Nanobody variants against a Dependentiae nucleotidyltransferase domain protein

The target was a polymerase beta nucleotidyltransferase domain-containing protein from an unclassified Candidatus Dependentiae, and the sequence used may be a single domain of it. The site was a mostly helical surface where hydrophobic and charged side chains sat together.

Target sequence: MHCSIKMETKMLKNIDEKTKKKIIDLISVILPEAQIYLFGSRARQDFRQSSDIDIALNTGEMIDFGIMLEIKDVLNATNIPQKIDVVDMNLISKEMRAEIEAEGILWKK

Starting nanobody (VHH, 113 residues): DVQLVESGGGLVQPGGSLRLSCAASESLPSNIIMAWYRQGPGEQRELVAVIISPDDTYYADSVKGRFTISRDNAKNMVYLLMSNLRPEDTAVYYCNRLGHTPWGQGTQVTVSS

Structure prediction before any mutation:
């Protein structure tokens, strides 16, 4: 008959809601104008629990290096067990930008 | 504008303790996230501790279990209690609102055997 409901339930959770909210809130304190995307394996539903959390930021222009460093520092100081990678959409390769635009999940406009 | 002044630094032996103070010139809204940073010789400034609320604090891996950030809103103060200090904790320490760029003069902590 039907495949199990578990296949569809597994596709609903790429990151727990407390972790998602914490990431969004901390980035927004530092850089309130940024759009925030989840990308990579978690956005594709092709991940393990230990997989990195890949975050892309877009302000429409290059983000200051010092601001990016502070964002990375505060996220790494949290007790989130996964490695969090943060990239600036205005500094990545055309290929990576196309990936994020095609497969990324918008977390904050 | 609010001015932030760091104090409490000094020379201390390894294993010792210090409490750094950050005095605000006027009341800071309770929702403002405060942080301590440090900059060692020839190094970039790094985040040390963040206080979002009394029960929501975060620390760099290098200081977890040894440093405690706290905040007294009635006194417009933020503190960093440092214990079991090591030579690698030697740096100028700064407090600031998370994400703000104007920095104070900081307070020097020197841990030497």
């Amino acid at each position: 008959m039907h495949c199990s409901i578990k296949m569809e339930t597994k596709m609903l959770k790429n990151i727990d809601e407390k972790t998602k909210k914490k990431i969004i809130d901390l980035i927004s304190v530092i850089l309130p104008e940024a759009q925030i995307y989840l990308f990579g394996s978690r956005a594709r539903q092709d991940f393990r629990q230990s997989s990195d959390i890949d975050i892309a930021l877009n302000t429409g222009e290059m983000i200051d290096f010092g601001i990016m460093l502070e964002i990375k520092d505060v996220l790494n100081a949290t007790n989130i067990p996964q490695k969090i990678d943060v990239v600036d959409m205005n500094l990545i390769s055309k290929e990576m930008r196309a990936e994020i635009e095609a497969e990324g999940i918008l977390w904050k406009k | 504008d609010v001015q932030l002044v760091e104090s409490g630094g000094g020379l201390v032996q390894p294993g010792g303790s210090l409490r750094l103070s950050c005095a605000a010139s006027e009341s800071l809204p309770s929702n403002i996230i405060m942080a301590w940073y440090r900059q060692g010789p020839g190094e970039q400034r790094e985040l040390v501790a963040v206080i979002i609320s009394p029960d929501d604090t975060y620390y760099a891996d290098s200081v977890k279990g040894r440093f405690t950030i706290s905040r007294d809103n009635a006194k417009n103060m933020v503190y960093l209690l440092m214990s079991n200090l090591r030579p690698e904790d030697t740096a100028v320490y700064y407090c600031n609102r998370l994400g703000h760029t104007p920095w104070g003069q900081g307070t020097q902590v020197t841990v030497s055997s």

Numbering is sequential along each chain and does not follow an antibody scheme. The site took in the target's helical residues K22, L26, V29, I30, F65, G66, I67, L69, E70, D73, V74, N76 and A77, along with loop residues T78 and N79. All structures and binding effects here were computed, not measured, and are presumably reasonable guesses.

In the starting design, the nanobody's framework Y37 lay against target E70 and hydrogen-bonded to it, while framework L47 rested on target D73 and V74. From CDR2, Y58 reached target K22, A77 and T78. In CDR3, L98 met target V29, I30 and V74, and the backbone of G99 hydrogen-bonded to target E70. Each trial made a script-chosen substitution in the template, meaning the best nanobody so far, and was compared with it.

Trial 1 made G99A in CDR3, and predicted affinity fell sharply. The glycine's backbone had bonded to target E70, whereas the alanine variant could not be placed on the target with confidence. Glycine takes little room and allows backbone angles that are strained for other residues, so even a methyl group may have disturbed the loop's approach to E70.

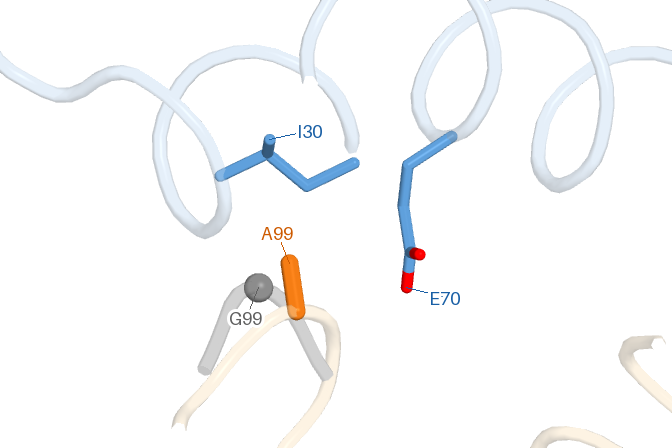
G99A beside target I30 and E70, with the old side chain in gray, the new one in orange and target residues in blue. In every panel, a dashed line is a polar contact in that particular model; some don't hold up in repeat predictions, and the text doesn't count them.

In trial 2, the CDR3 substitution L98N ranked far lower than the template. Leucine had covered the hydrophobic patch formed by target V29, I30 and V74, and with asparagine no reliable complex emerged. Those target side chains offer an amide no hydrogen-bond partners, so the likely cost was the exchange of good nonpolar packing for a poorly satisfied polar group.

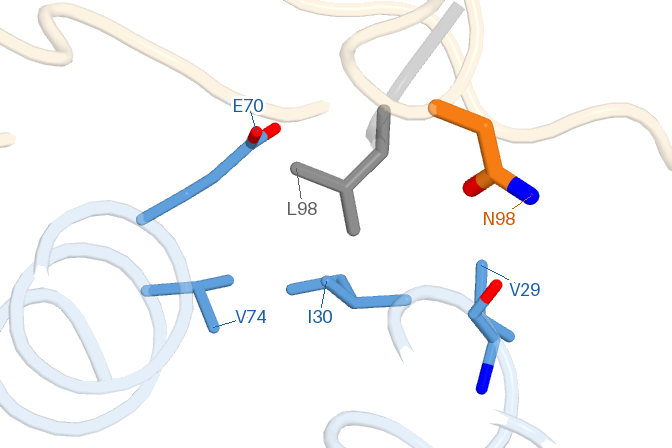
L98N laid onto the template's pose, with target V29, I30, E70 and V74.

Y58W, in CDR2, was trial 3 and was strongly disfavored by the calculation. Tyrosine had hydrogen-bonded to target K22 while lying against K22, A77 and T78. The tryptophan variant had no well-defined binding position. Its side chain is still aromatic, but the fused rings may have been too broad for this spot, and its ring NH cannot accept a hydrogen bond from lysine as a hydroxyl can.

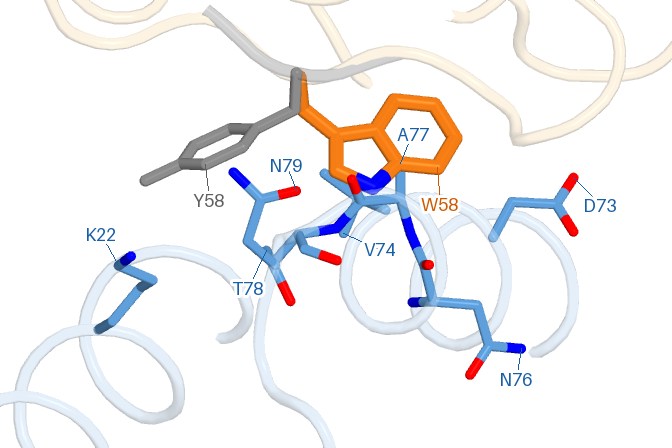
Y58W laid onto the template's pose, among target residues including K22, A77, T78 and N79.

Trial 4 put Y58Q at the same position, and the variant ranked lower. The tyrosine's contacts with target K22, A77 and T78 gave way to an uncertain pose, although the penalty was smaller than with tryptophan. Glutamine can accept a hydrogen bond, but its flexible chain was probably a poor replacement for a flat ring.

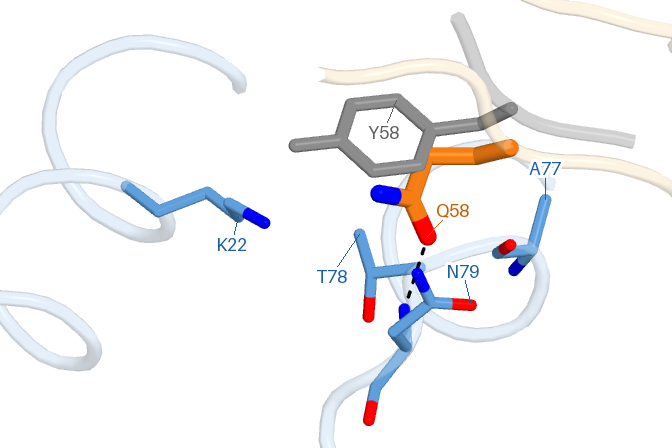
Y58Q with target K22, A77, T78 and N79.

With Y58V in trial 5, predicted affinity fell steeply. No dependable arrangement of the two proteins was found. Valine is short, branched and nonpolar, so it could not reproduce the tyrosine's hydrogen bond to target K22 and presumably had less reach toward target A77 and T78. Hydrophobicity alone did not seem to meet the needs of this position.

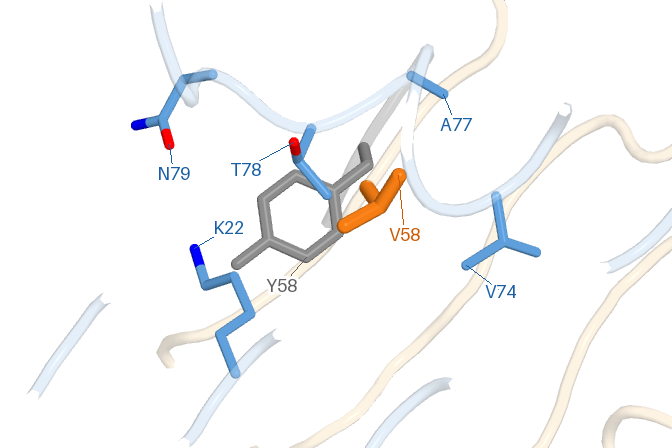
Y58V with target K22, V74, A77, T78 and N79.

Trial 6 introduced I52L in CDR2, which left predicted affinity about the same. Isoleucine had only grazed target L26, and leucine, the same size but branched differently, packed against it. The fuller contact brought no evident advantage, and the template kept I52.

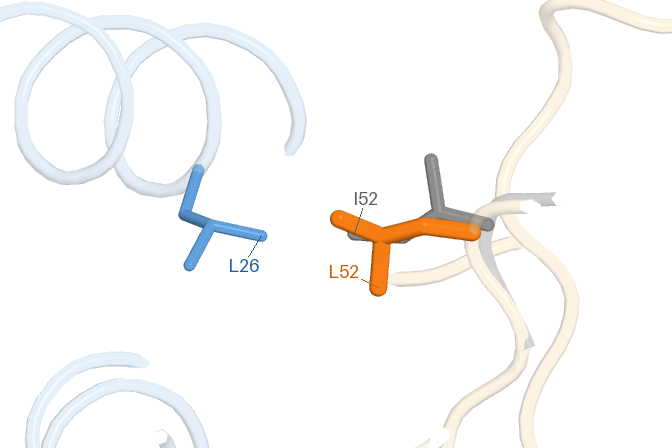
I52L next to target L26.

The calculation disfavored I52K, the substitution in trial 7. In place of the isoleucine's light contact with target L26 there was no trustworthy pose to inspect. Since leucine had been tolerated, a reasonable inference is that the position suited a nonpolar side chain, and that lysine's charge was costly beside a hydrophobic target residue.

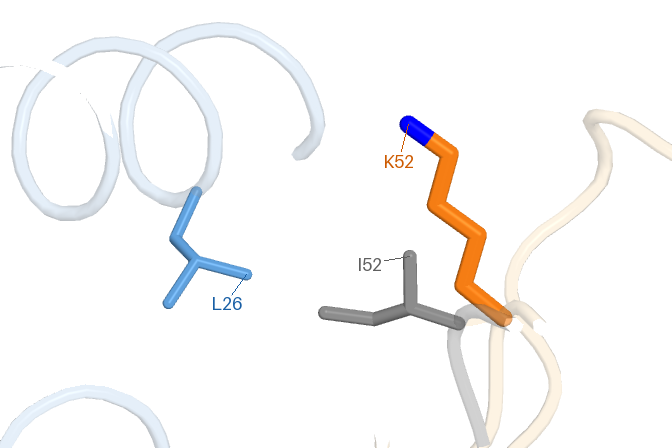
I52K laid onto the template's pose, next to target L26.

Trial 8 made T101R in CDR3, and predicted affinity rose sharply. Threonine had made no consistent contact with the target, while arginine formed a salt bridge with target E70. Its length and positive charge probably explain the gain, letting it reach a carboxylate already engaged by the nanobody's Y37 and G99 without giving up an existing contact. The T101R variant became the template.

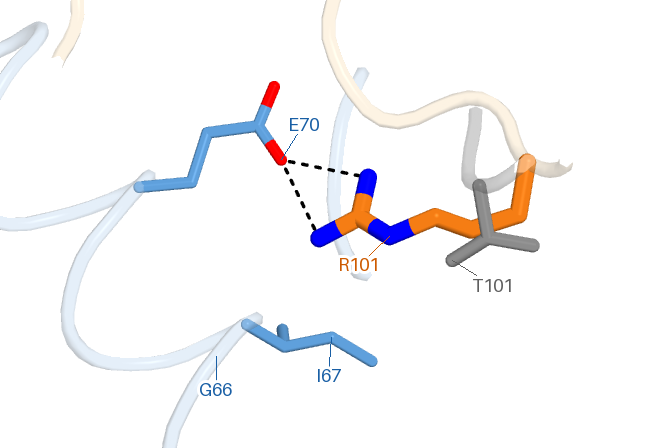
T101R with target G66, I67 and E70.

In trial 9, V50W in CDR2 ranked far lower than this template. Valine had just brushed target V74, and the tryptophan variant could not be positioned reliably. A light contact need not mean there is space to fill, and the much larger side chain may have held the two surfaces apart.

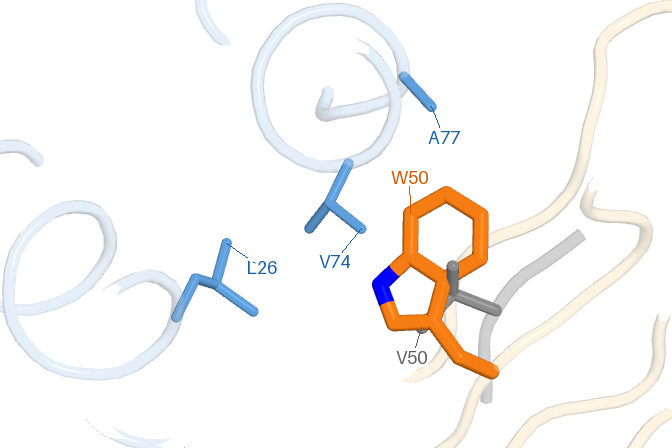
V50W with target L26, V74 and A77.

Trial 10 repeated G99A, now with R101 present, and it was heavily disfavored by the calculation. As before, a complex with a backbone hydrogen bond to target E70 was replaced by an uncertain one. The nearby arginine apparently could not make up for the loss of glycine.

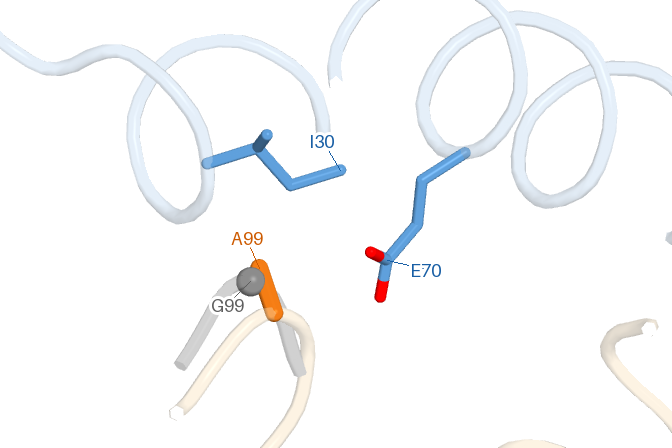
G99A in the R101 template, with target I30 and E70.

G99E followed in trial 11, with a large fall in predicted affinity. The glycine's backbone bond to target E70 could no longer be assessed because the pose was unreliable. Glutamate could have been repelled by E70, but neutral alanine had also fared badly, so added bulk or lost backbone freedom was the simpler explanation.

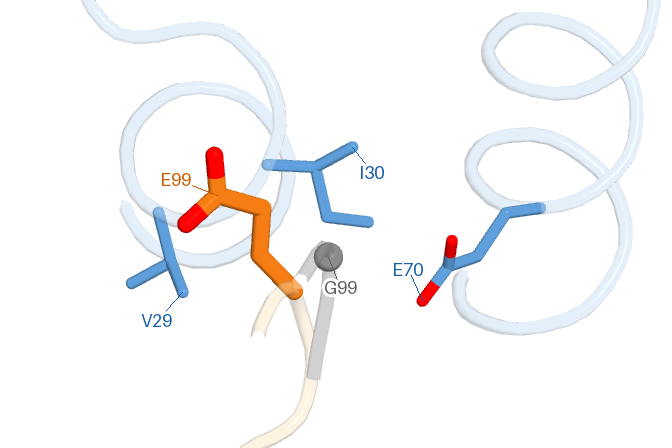
G99E with target V29, I30 and E70.

Trial 12 made Y58H in CDR2, and the variant ranked higher. Histidine kept the tyrosine's hydrogen bond to target K22 and its packing against target K22, A77 and T78. Elsewhere in the loop, the nanobody's I52 settled against target L26, and its D56 gained a salt bridge with target K22. The smaller ring may have let CDR2 sit closer while preserving a single flat ring able to accept a hydrogen bond, a combination that tryptophan, glutamine and valine all lacked. Y58H joined T101R in the template.

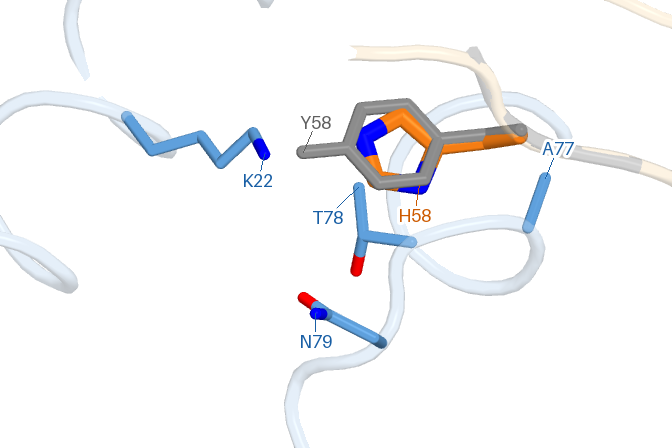
Y58H with target K22, A77, T78 and N79.

The substitution in trial 13, G99H, ranked far lower. Where glycine had bonded through its backbone to target E70, histidine yielded no convincing complex. A ring fared as poorly as a methyl group or an acid, which again pointed to a need for glycine's size or flexibility.

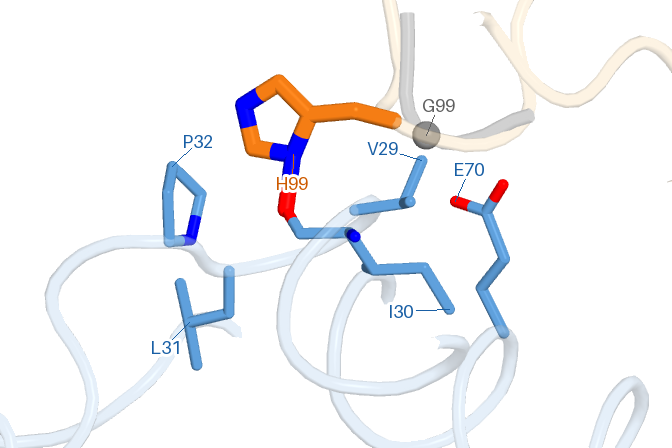
G99H with target V29, I30, L31, P32 and E70.

Trial 14 introduced Y59D in CDR2, and predicted affinity rose. Tyrosine and aspartate each made only marginal contact with target A77, and the neighboring H58 stopped packing against target K22, though it kept the hydrogen bond. These contacts did not explain the improvement. Y59D was carried forward with Y58H and T101R.

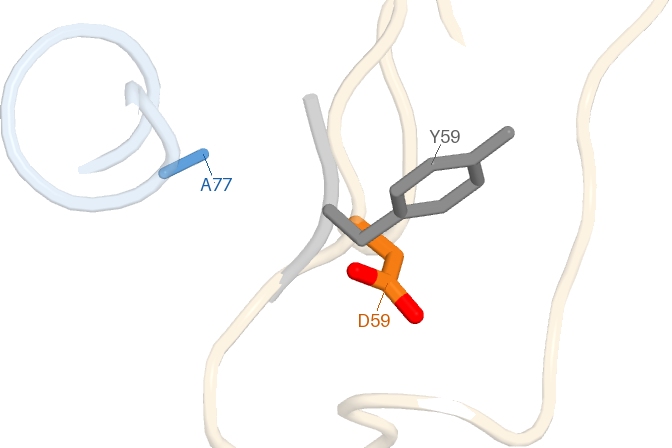
Y59D next to target A77.

In trial 15, G99Q was strongly disfavored by the calculation. The template had retained the glycine's backbone bond to target E70, but the variant's placement was doubtful. Glutamine is uncharged, flexible and able to donate hydrogen bonds to a carboxylate, so its result added to the impression that the difficulty lay in having a side chain here at all.

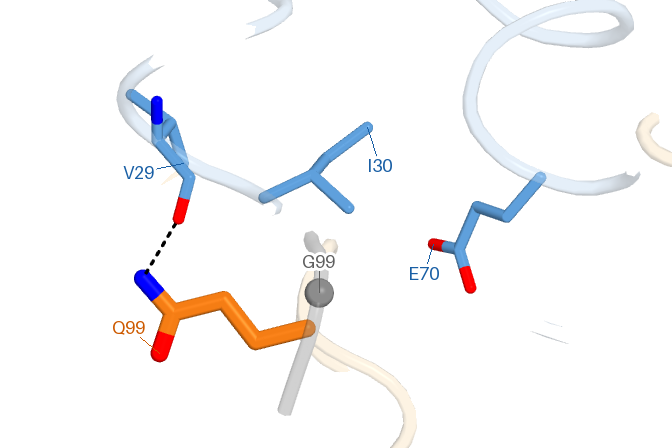
G99Q with target V29, I30 and E70.

Trial 16 applied V50W to the updated template, and predicted affinity again fell steeply. By this point valine was packed against target V74, and tryptophan once more left the binding position unresolved. The same result in two backgrounds suggested that there was too little room for so bulky a residue.

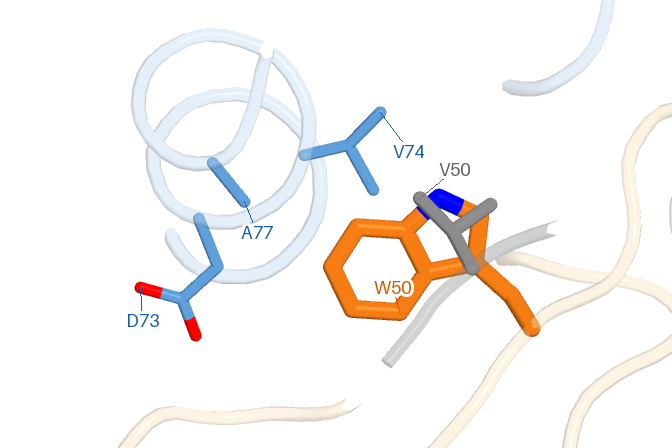
V50W with target D73, V74 and A77.

The best design overall was the trial 14 variant, carrying Y58H, Y59D and T101R. It ranked far higher than the starting nanobody, and its interface was predicted with confidence.

Final nanobody: DVQLVESGGGLVQPGGSLRLSCAASESLPSNIIMAWYRQGPGEQRELVAVIISPDDTHDADSVKGRFTISRDNAKNMVYLLMSNLRPEDTAVYYCNRLGHRPWGQGTQVTVSS

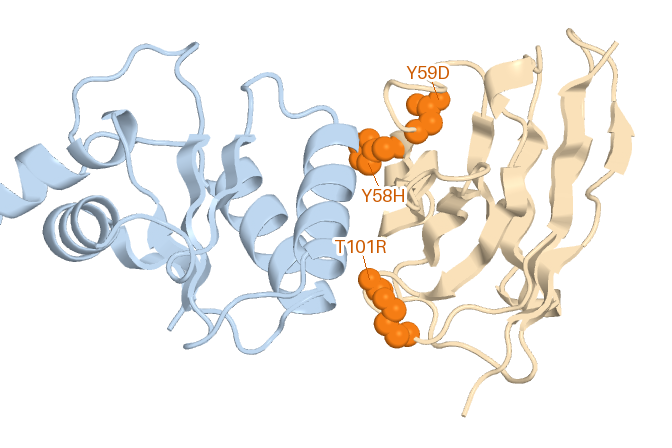
The whole final complex, with the target in pale blue, the nanobody in pale orange and the side chains from Y58H, Y59D and T101R as orange spheres.

Taken together, the predictions favored a binder that surrounded target E70 with hydrogen-bond donors and a positive charge, supplied here by Y37, the G99 backbone and R101. The arginine gave the largest predicted gain. They also favored modest aliphatic side chains over the hydrophobic part of the site, with binder L98 on target V29, I30 and V74, binder V50 on target V74, and isoleucine or leucine at binder position 52 beside target L26. Framework L47 lay on target D73 and V74 and bonded to D73 through its backbone, although neither L47 nor Y37 was varied.

Near target K22, the calculation preferred a compact, hydrogen-bonding ring at binder position 58, histidine ahead of tyrosine. In the final design that ring rested on target A77, T78 and N79, while binder D56 paired with the lysine. Aspartate was favored over tyrosine at binder position 59 for reasons that remained unclear. On these predictions, the things to avoid in the binder were replacing glycine at 99, putting a polar residue at 98 or a lysine at 52, adding great bulk at 50, and enlarging or removing the ring at 58.